Binder Replacements Against an Archaeal RCK Domain Protein

The target is an RCK N-terminal domain-containing protein from Archaea.

Target sequence: MARGLSLEGHVIVCGYGTVGQKVIDVLYEHSVRFVVIELDPKKVEHLKELGYNVIEGDATFSKVLKSAGIDNAKAIAVVMDDDAKNLFTVLAAHDINKHLFIAARANDEFVREKLIEAGADYIVMPQRAASKEIVSELLKTKA

Starting binder sequence: SKEEEKDLIILLSKISEIYELMYEYFEKGMKKGLEEKFFEFLEKNFNKKQKKFFTKTFKLLKDLAKKGEAEQIANHLKDAKEGYKP

Here is the predicted structure of the unmutated complex.
């Protein structure tokens, strides 16, 4: 249970989706302190059953980010499926904490450019990375 | 204090209104007159740091809306204005 949220130097993970689940798994494996922000009550319940620190809320709101300890966080991973939510969240996070390292998910190059403009420090494009790997293997199949 | 509480309510009302103005802009077809209302309200009601933030936000939302995200953006702005109502 995330009581009081006196965490310092932790990682905030926005979204318990396909990317978020993997980010959390790796953070847990490396004993990194983290808190998850998730809006879906069923996912929140699941995260609590796993023993993780979770805030039920919409990460696009400044007060939810503050509840997750963003003022004292080391980094934030903005990895929800919705590009507009990620843009709102990066904008809010950068406004609150100018020193925060912001990693964000983008579903295409245009969104990547907007997230950088919003203040993101690192962008992951998971669909593009997977596509490049597939094509690389296909091109090896010569006649 | 009661003075601080009153100031917070005023600030939340201003934030809710600026999100309402952005919502109207995207909902009603990104019309120039609605953009002018947004900037007029922004200039009159917010400090320099806040004006910079909302200006940047508005610009980036306009860019995203031009790529077909306008309905999604309007939905998020509607939620934002409601979430800041005092």

All structures and outcomes here are model predictions, not experimental measurements.

Problem: With the starting binder as the reference, what does the replacement A80->L in its helix 4 do?

Solution: Predicted affinity rises sharply. The alanine only grazes target F61, whereas leucine lies against target T60, F61 and F88. The longer nonpolar side chain probably fills space beside the aromatic rings that a methyl group leaves empty. This candidate becomes the reference.

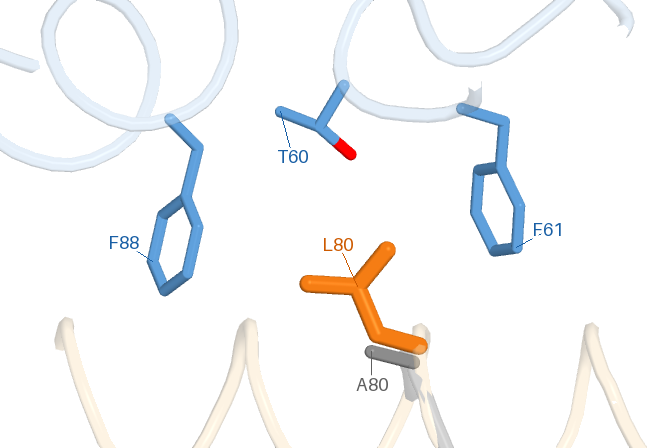
A80->L beside target T60, F61 and F88, with the old side chain gray, the new one orange and target residues blue. Only one of the repeated predictions is pictured each time, with dashes for its possible hydrogen bonds; some don't hold up in repeat predictions, and the text doesn't count them.

Problem: How does L60->P, in binder helix 3, compare with the reference?

Solution: It is strongly disfavored by the calculation. Leucine nestles among target L87, K114, E117 and A118, but with proline the model cannot place the binder reliably. Proline has less reach and lacks a backbone amide hydrogen, so it may disturb both the packing and the helix.

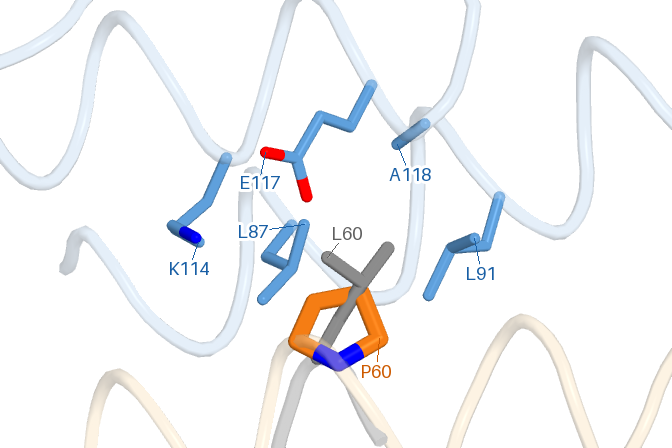
L60->P with target L87, L91, K114, E117 and A118.

Problem: What follows from H76->Y in binder helix 4?

Solution: The modelled interface deteriorates greatly. Both rings hydrogen-bond to target D82 and rest against D82, A84, K85 and F88. Binder Q72 even gains a hydrogen bond to target D82, and binder D79 is no longer near the like charge of target D58. These contacts do not explain the loss, though tyrosine may be too bulky here.

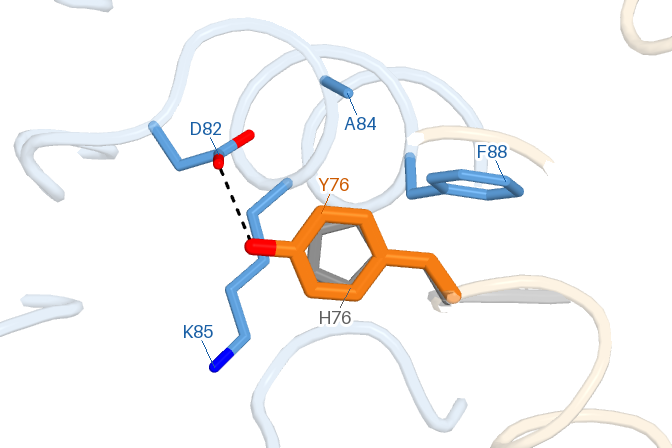
H76->Y with target D82, A84, K85 and F88.

Problem: Binder D79, in helix 4, lies near the negative charge of target D58. What does D79->N do?

Solution: Predicted affinity is essentially unchanged. Neutral asparagine removes the pairing of like charges and just brushes target F61, which suggests that the repulsion costs little. The reference keeps D79.

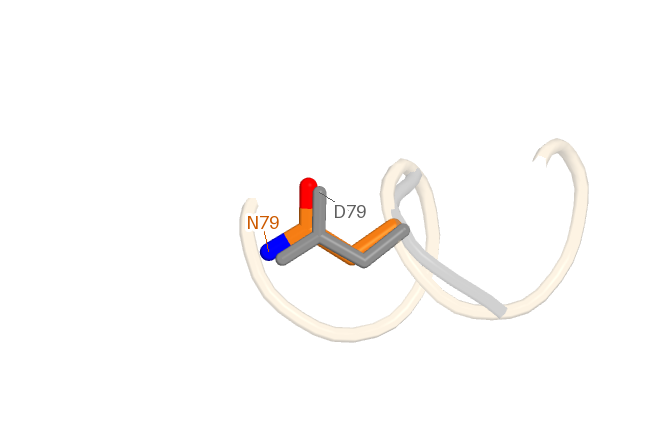
D79->N, with no target residue near enough to be drawn.

Problem: And what about D79->F at the same position?

Solution: This replacement is expected to hurt. Phenylalanine also removes the charge near target D58, yet hardly reaches target F61, and binder H76 loses its packing against target D82. A large hydrophobic ring seems to find too little to bury itself against.

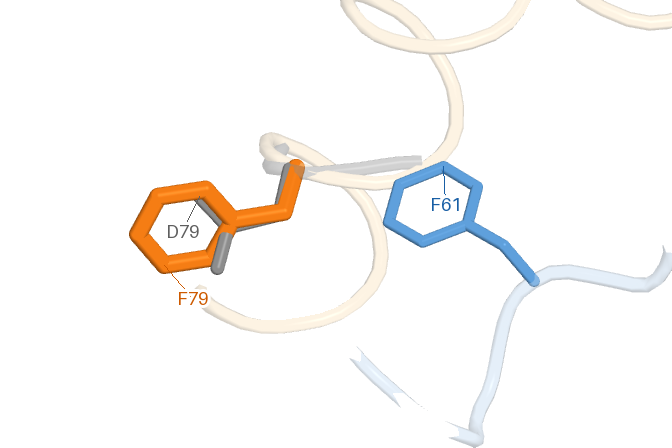
D79->F with target F61.

Problem: Back in helix 3, how does the binder respond to L60->F?

Solution: It is far less likely to bind, by the model. Leucine's fit against target L87, K114, E117 and A118 gives way to an uncertain binding arrangement. Both side chains are hydrophobic, so size or shape is the likely difficulty.

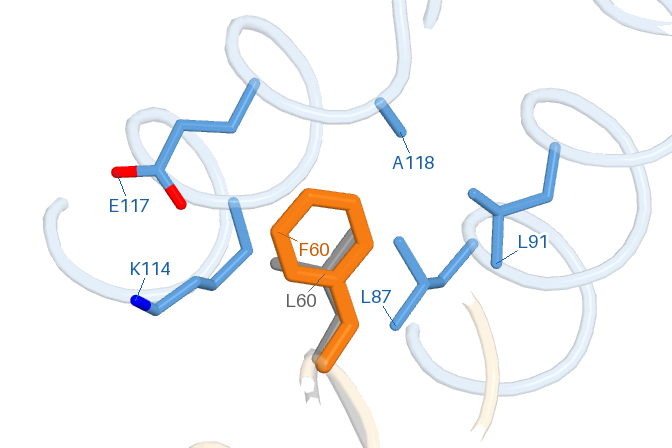
L60->F with target L87, L91, K114, E117 and A118.

Problem: What is the effect of K56->Y, one turn earlier in that helix?

Solution: Predicted affinity falls steeply. Lysine lies along target L91 and A118 and hydrogen-bonds to the backbone of target E117. Tyrosine keeps such a bond and leans on E117, but loses L91 and A118. The lysine's flexible hydrocarbon stem apparently supplies packing that a rigid ring cannot reproduce.

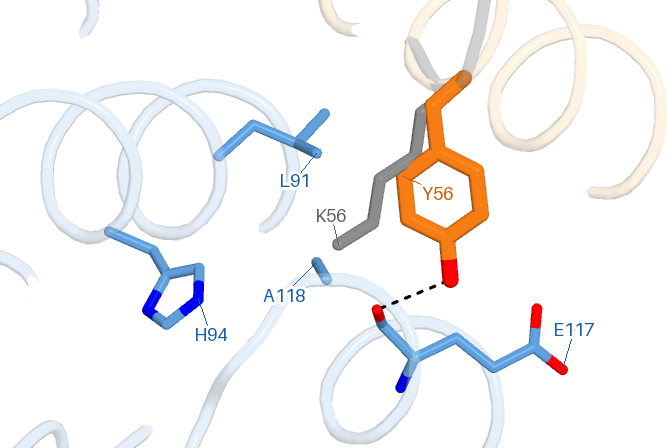
K56->Y with target L91, H94, E117 and A118.

Problem: L60->I exchanges the binder's leucine for its isomer. Does that matter?

Solution: Yes, the calculation disfavors it. Isoleucine meets the same target residues, L87, K114, E117 and A118, so the contacts alone give no reason. Its branch sits closer to the backbone, which may suit the helix or the local shape less well.

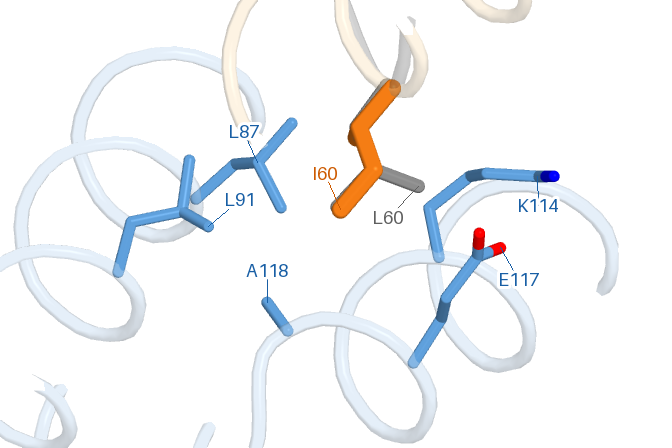
L60->I with target L87, L91, K114, E117 and A118.

Problem: What happens when D63->E lengthens an acidic side chain in binder helix 3?

Solution: The calculation has no real preference. Either acid forms a salt bridge with target K114 and sits near the like charge of target E117. Glutamate gives up contact with target F110, while binder K59 is no longer close to target K114. The preserved salt bridge may matter more than chain length. D63 stays.

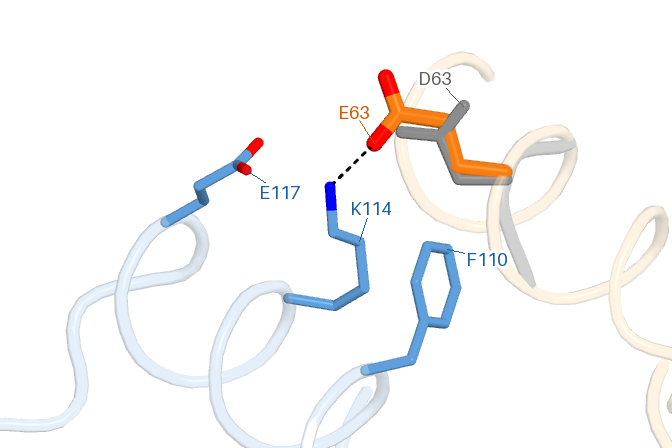
D63->E with target F110, K114 and E117.

Problem: How does a candidate with L80->Y in helix 4 fare?

Solution: It is much less likely to bind, by the model. Where leucine fits against target T60, F61 and F88, tyrosine yields no dependable placement of the binder. The space may be too tight for a ring with a polar tip.

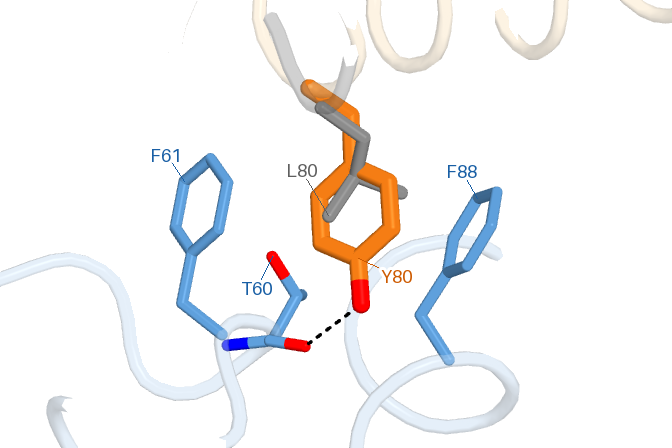
L80->Y with target T60, F61 and F88.

Problem: Suppose the binder takes tyrosine in helix 3 instead, as L60->Y. What then?

Solution: This is expected to hurt badly. The model settles on no trustworthy complex, so there are no new contacts to compare. Plausibly, the leucine's seat among target L87, K114, E117 and A118 is poorly shaped for a broad, flat ring.

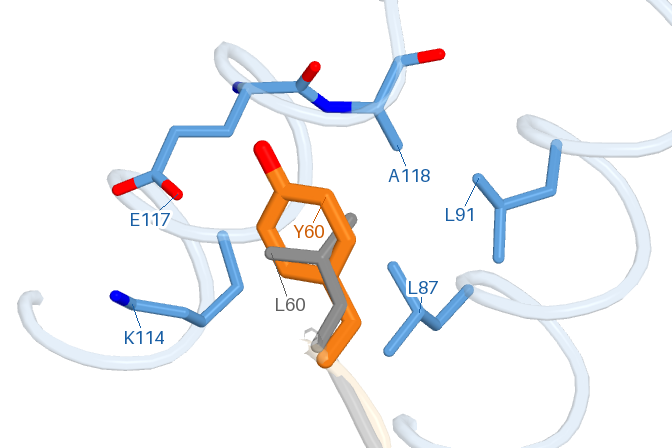
L60->Y, overlaid on the reference pose, with target L87, L91, K114, E117 and A118.

Problem: What does K59->R, an exchange of positive residues in binder helix 3, change?

Solution: Predicted affinity stays about level. Arginine preserves the salt bridge to target E117 and avoids the lysine's closeness to target K114, with no evident benefit. Either positive group appears to serve, and the reference retains K59.

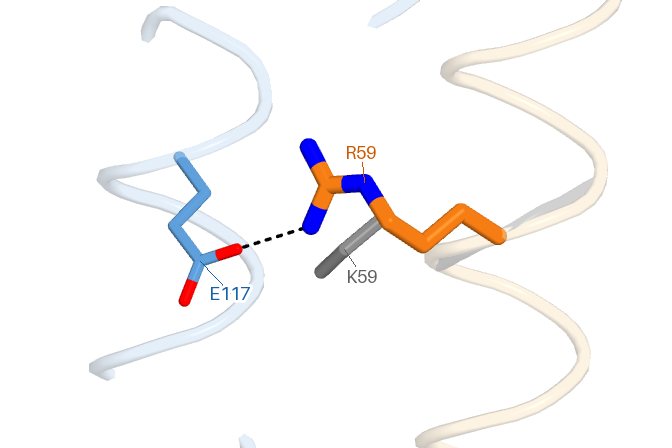
K59->R with target E117.

Problem: What comes of shortening a side chain in binder helix 4 with L77->V?

Solution: The modelled interface deteriorates. Leucine presses against target F88, which valine scarcely reaches, and neighboring binder H76 stops packing against target D82. Leucine's extra length is probably needed to cover the F88 ring.

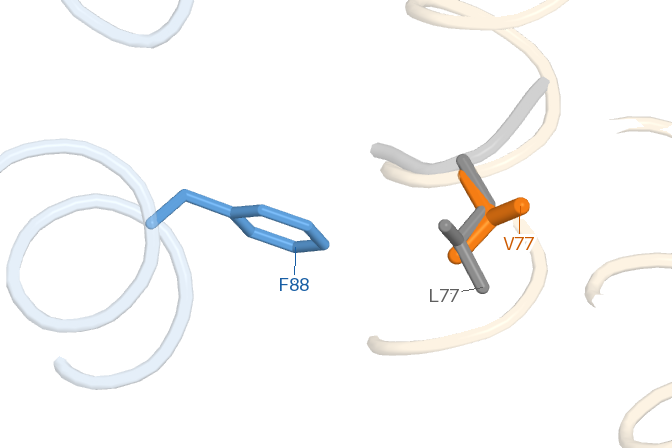
L77->V with target F88.

Problem: G83->L adds a side chain farther along binder helix 4. Which way does the prediction go?

Solution: The candidate is heavily disfavored by the calculation. Glycine only skims target F61, while leucine contacts target F61 and K63. Binder L64 also gains target L87, and binder D79 gains target F61. However, binder H76 loses its hydrogen bond to target D82, and binder K59 loses both its salt bridge to target E117 and its proximity to target K114. Such scattered changes suggest that the added bulk shifts the whole binder.

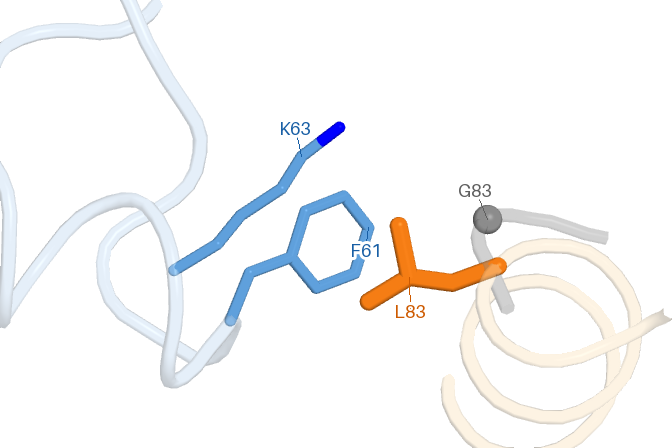
G83->L with target F61 and K63.

Problem: How does H76->V in binder helix 4 compare with the reference?

Solution: It is favored by the calculation. Valine gives up the histidine's hydrogen bond and packing with target D82, keeps target A84, K85 and F88, and adds target T60. Taken with the tyrosine result, this suggests that a compact nonpolar fit is worth more here than the hydrogen bond. The reference now carries V76 and L80.

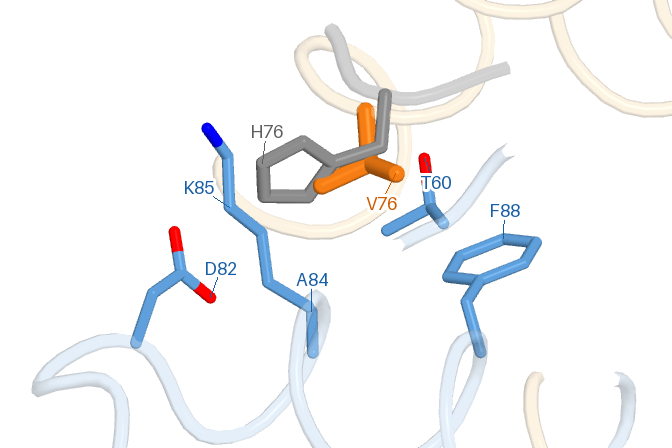
H76->V with target T60, D82, A84, K85 and F88.

Problem: What does Q72->T do, one turn earlier in binder helix 4?

Solution: Predicted affinity falls. Glutamine makes only glancing contact with target D82, D83 and A84, while threonine sits against A84. That does not account for the decline, although threonine's weaker preference for helices might. Q72 is kept.

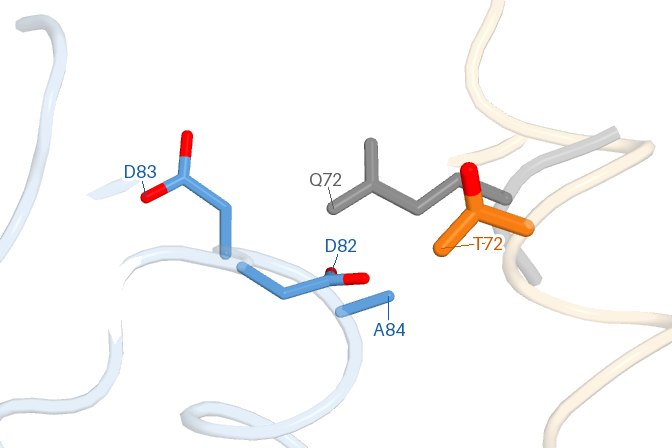
Q72->T with target D82, D83 and A84.

Problem: What if L80->R brings a positive charge to binder helix 4?

Solution: The calculation strongly disfavors it. Leucine's contacts with target T60, F61 and F88 are replaced by no convincing arrangement. Arginine is long and costly to shield from water, so, as with tyrosine, size and polarity probably conflict with this largely nonpolar patch.

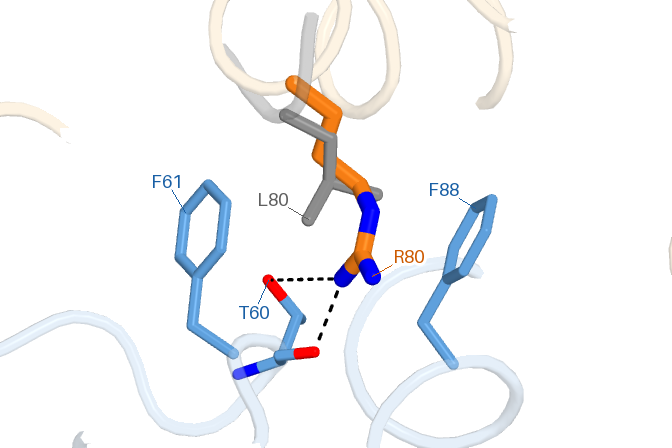
L80->R with target T60, F61 and F88.

Problem: L64->M puts an unbranched side chain in binder helix 3. What is the result?

Solution: The modelled interface improves. Leucine touches target A84 and F110, whereas methionine reaches target D83, L87, V111 and K114. Its flexible chain plausibly follows this surface more closely. The gain comes even though binder E69 now approaches the like charge of target D108. M64 joins V76 and L80 in the reference.

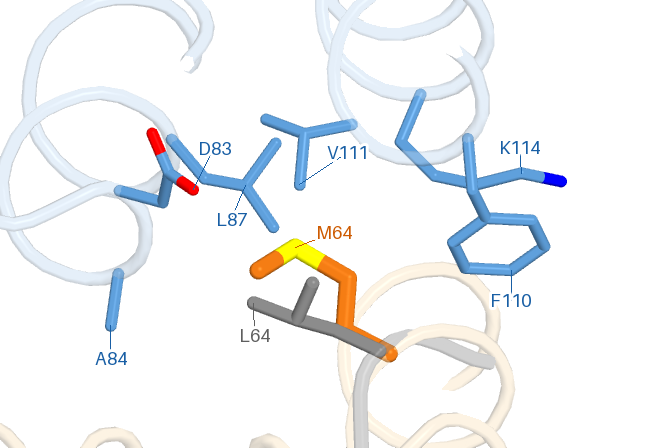
L64->M with target D83, A84, L87, F110, V111 and K114.

Problem: With M64 and V76 now in the binder, how does L60->F fare?

Solution: Predicted affinity again drops sharply. This time phenylalanine keeps the leucine's contacts with target L87, K114, E117 and A118, and adds L91. But binder K56 loses its packing against target A118 and its hydrogen bond to the target E117 backbone, and binder D63 is no longer near E117. The ring seems to fit only by pushing its neighbors away from the target, so L60 stays.

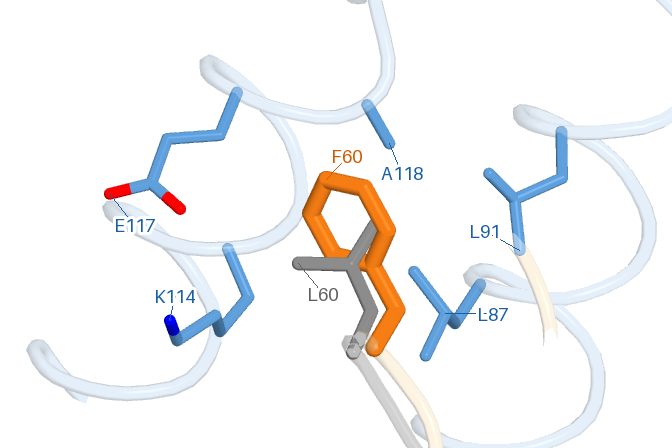
L60->F with target L87, L91, K114, E117 and A118.

The best design overall is L64->M + H76->V + A80->L. The calculation favors it by a wide margin over the start, and its interface is predicted with confidence.

Final binder sequence: SKEEEKDLIILLSKISEIYELMYEYFEKGMKKGLEEKFFEFLEKNFNKKQKKFFTKTFKLLKDMAKKGEAEQIANVLKDLKEGYKP

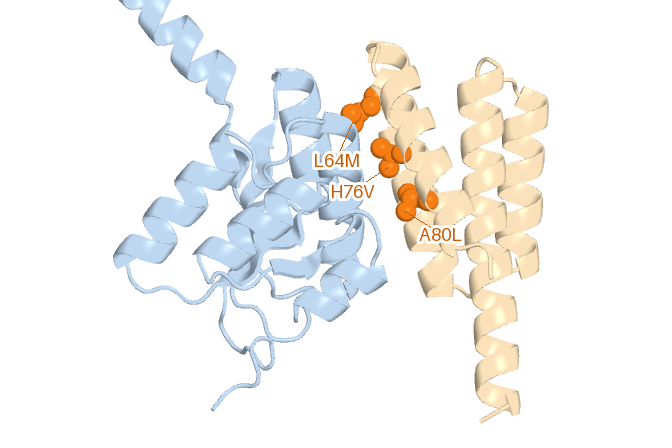
The whole final complex, with the target pale blue, the binder pale orange and side chains that differ from the start as orange spheres.

What, then, does this target want from a binder? The predictions favor closely fitting, mostly aliphatic side chains on helices 3 and 4. On helix 4, they favor leucine at 80 against target T60, F61 and F88, leucine at 77 to reach target F88, and compact valine at 76. On helix 3, they favor leucine at 60 over every alternative tried, with flexible methionine at 64 reaching target L87 and V111. Binder F53 and T57 against target L91, binder L61 against target F88, binder K67 against target F110 and binder Y84 against target F61 complete the packing, though no candidate tests them.

Among the binder's charged positions, the predictions favor lysine over tyrosine at 56, where it combines packing with a hydrogen bond to the target backbone. They accept either lysine or arginine at 59 opposite target E117, and either acid at 63 opposite target K114. Neutralizing binder D79 brings no predicted gain.

They disfavor the aromatic replacements tried at binder positions 56, 60, 76, 79 and 80, along with proline or isoleucine at 60, threonine at 72, valine at 77, arginine at 80 and leucine in place of glycine at 83. Across these candidates, a side chain of the appropriate size and shape appears to do more for predicted affinity than one that simply touches more of the target.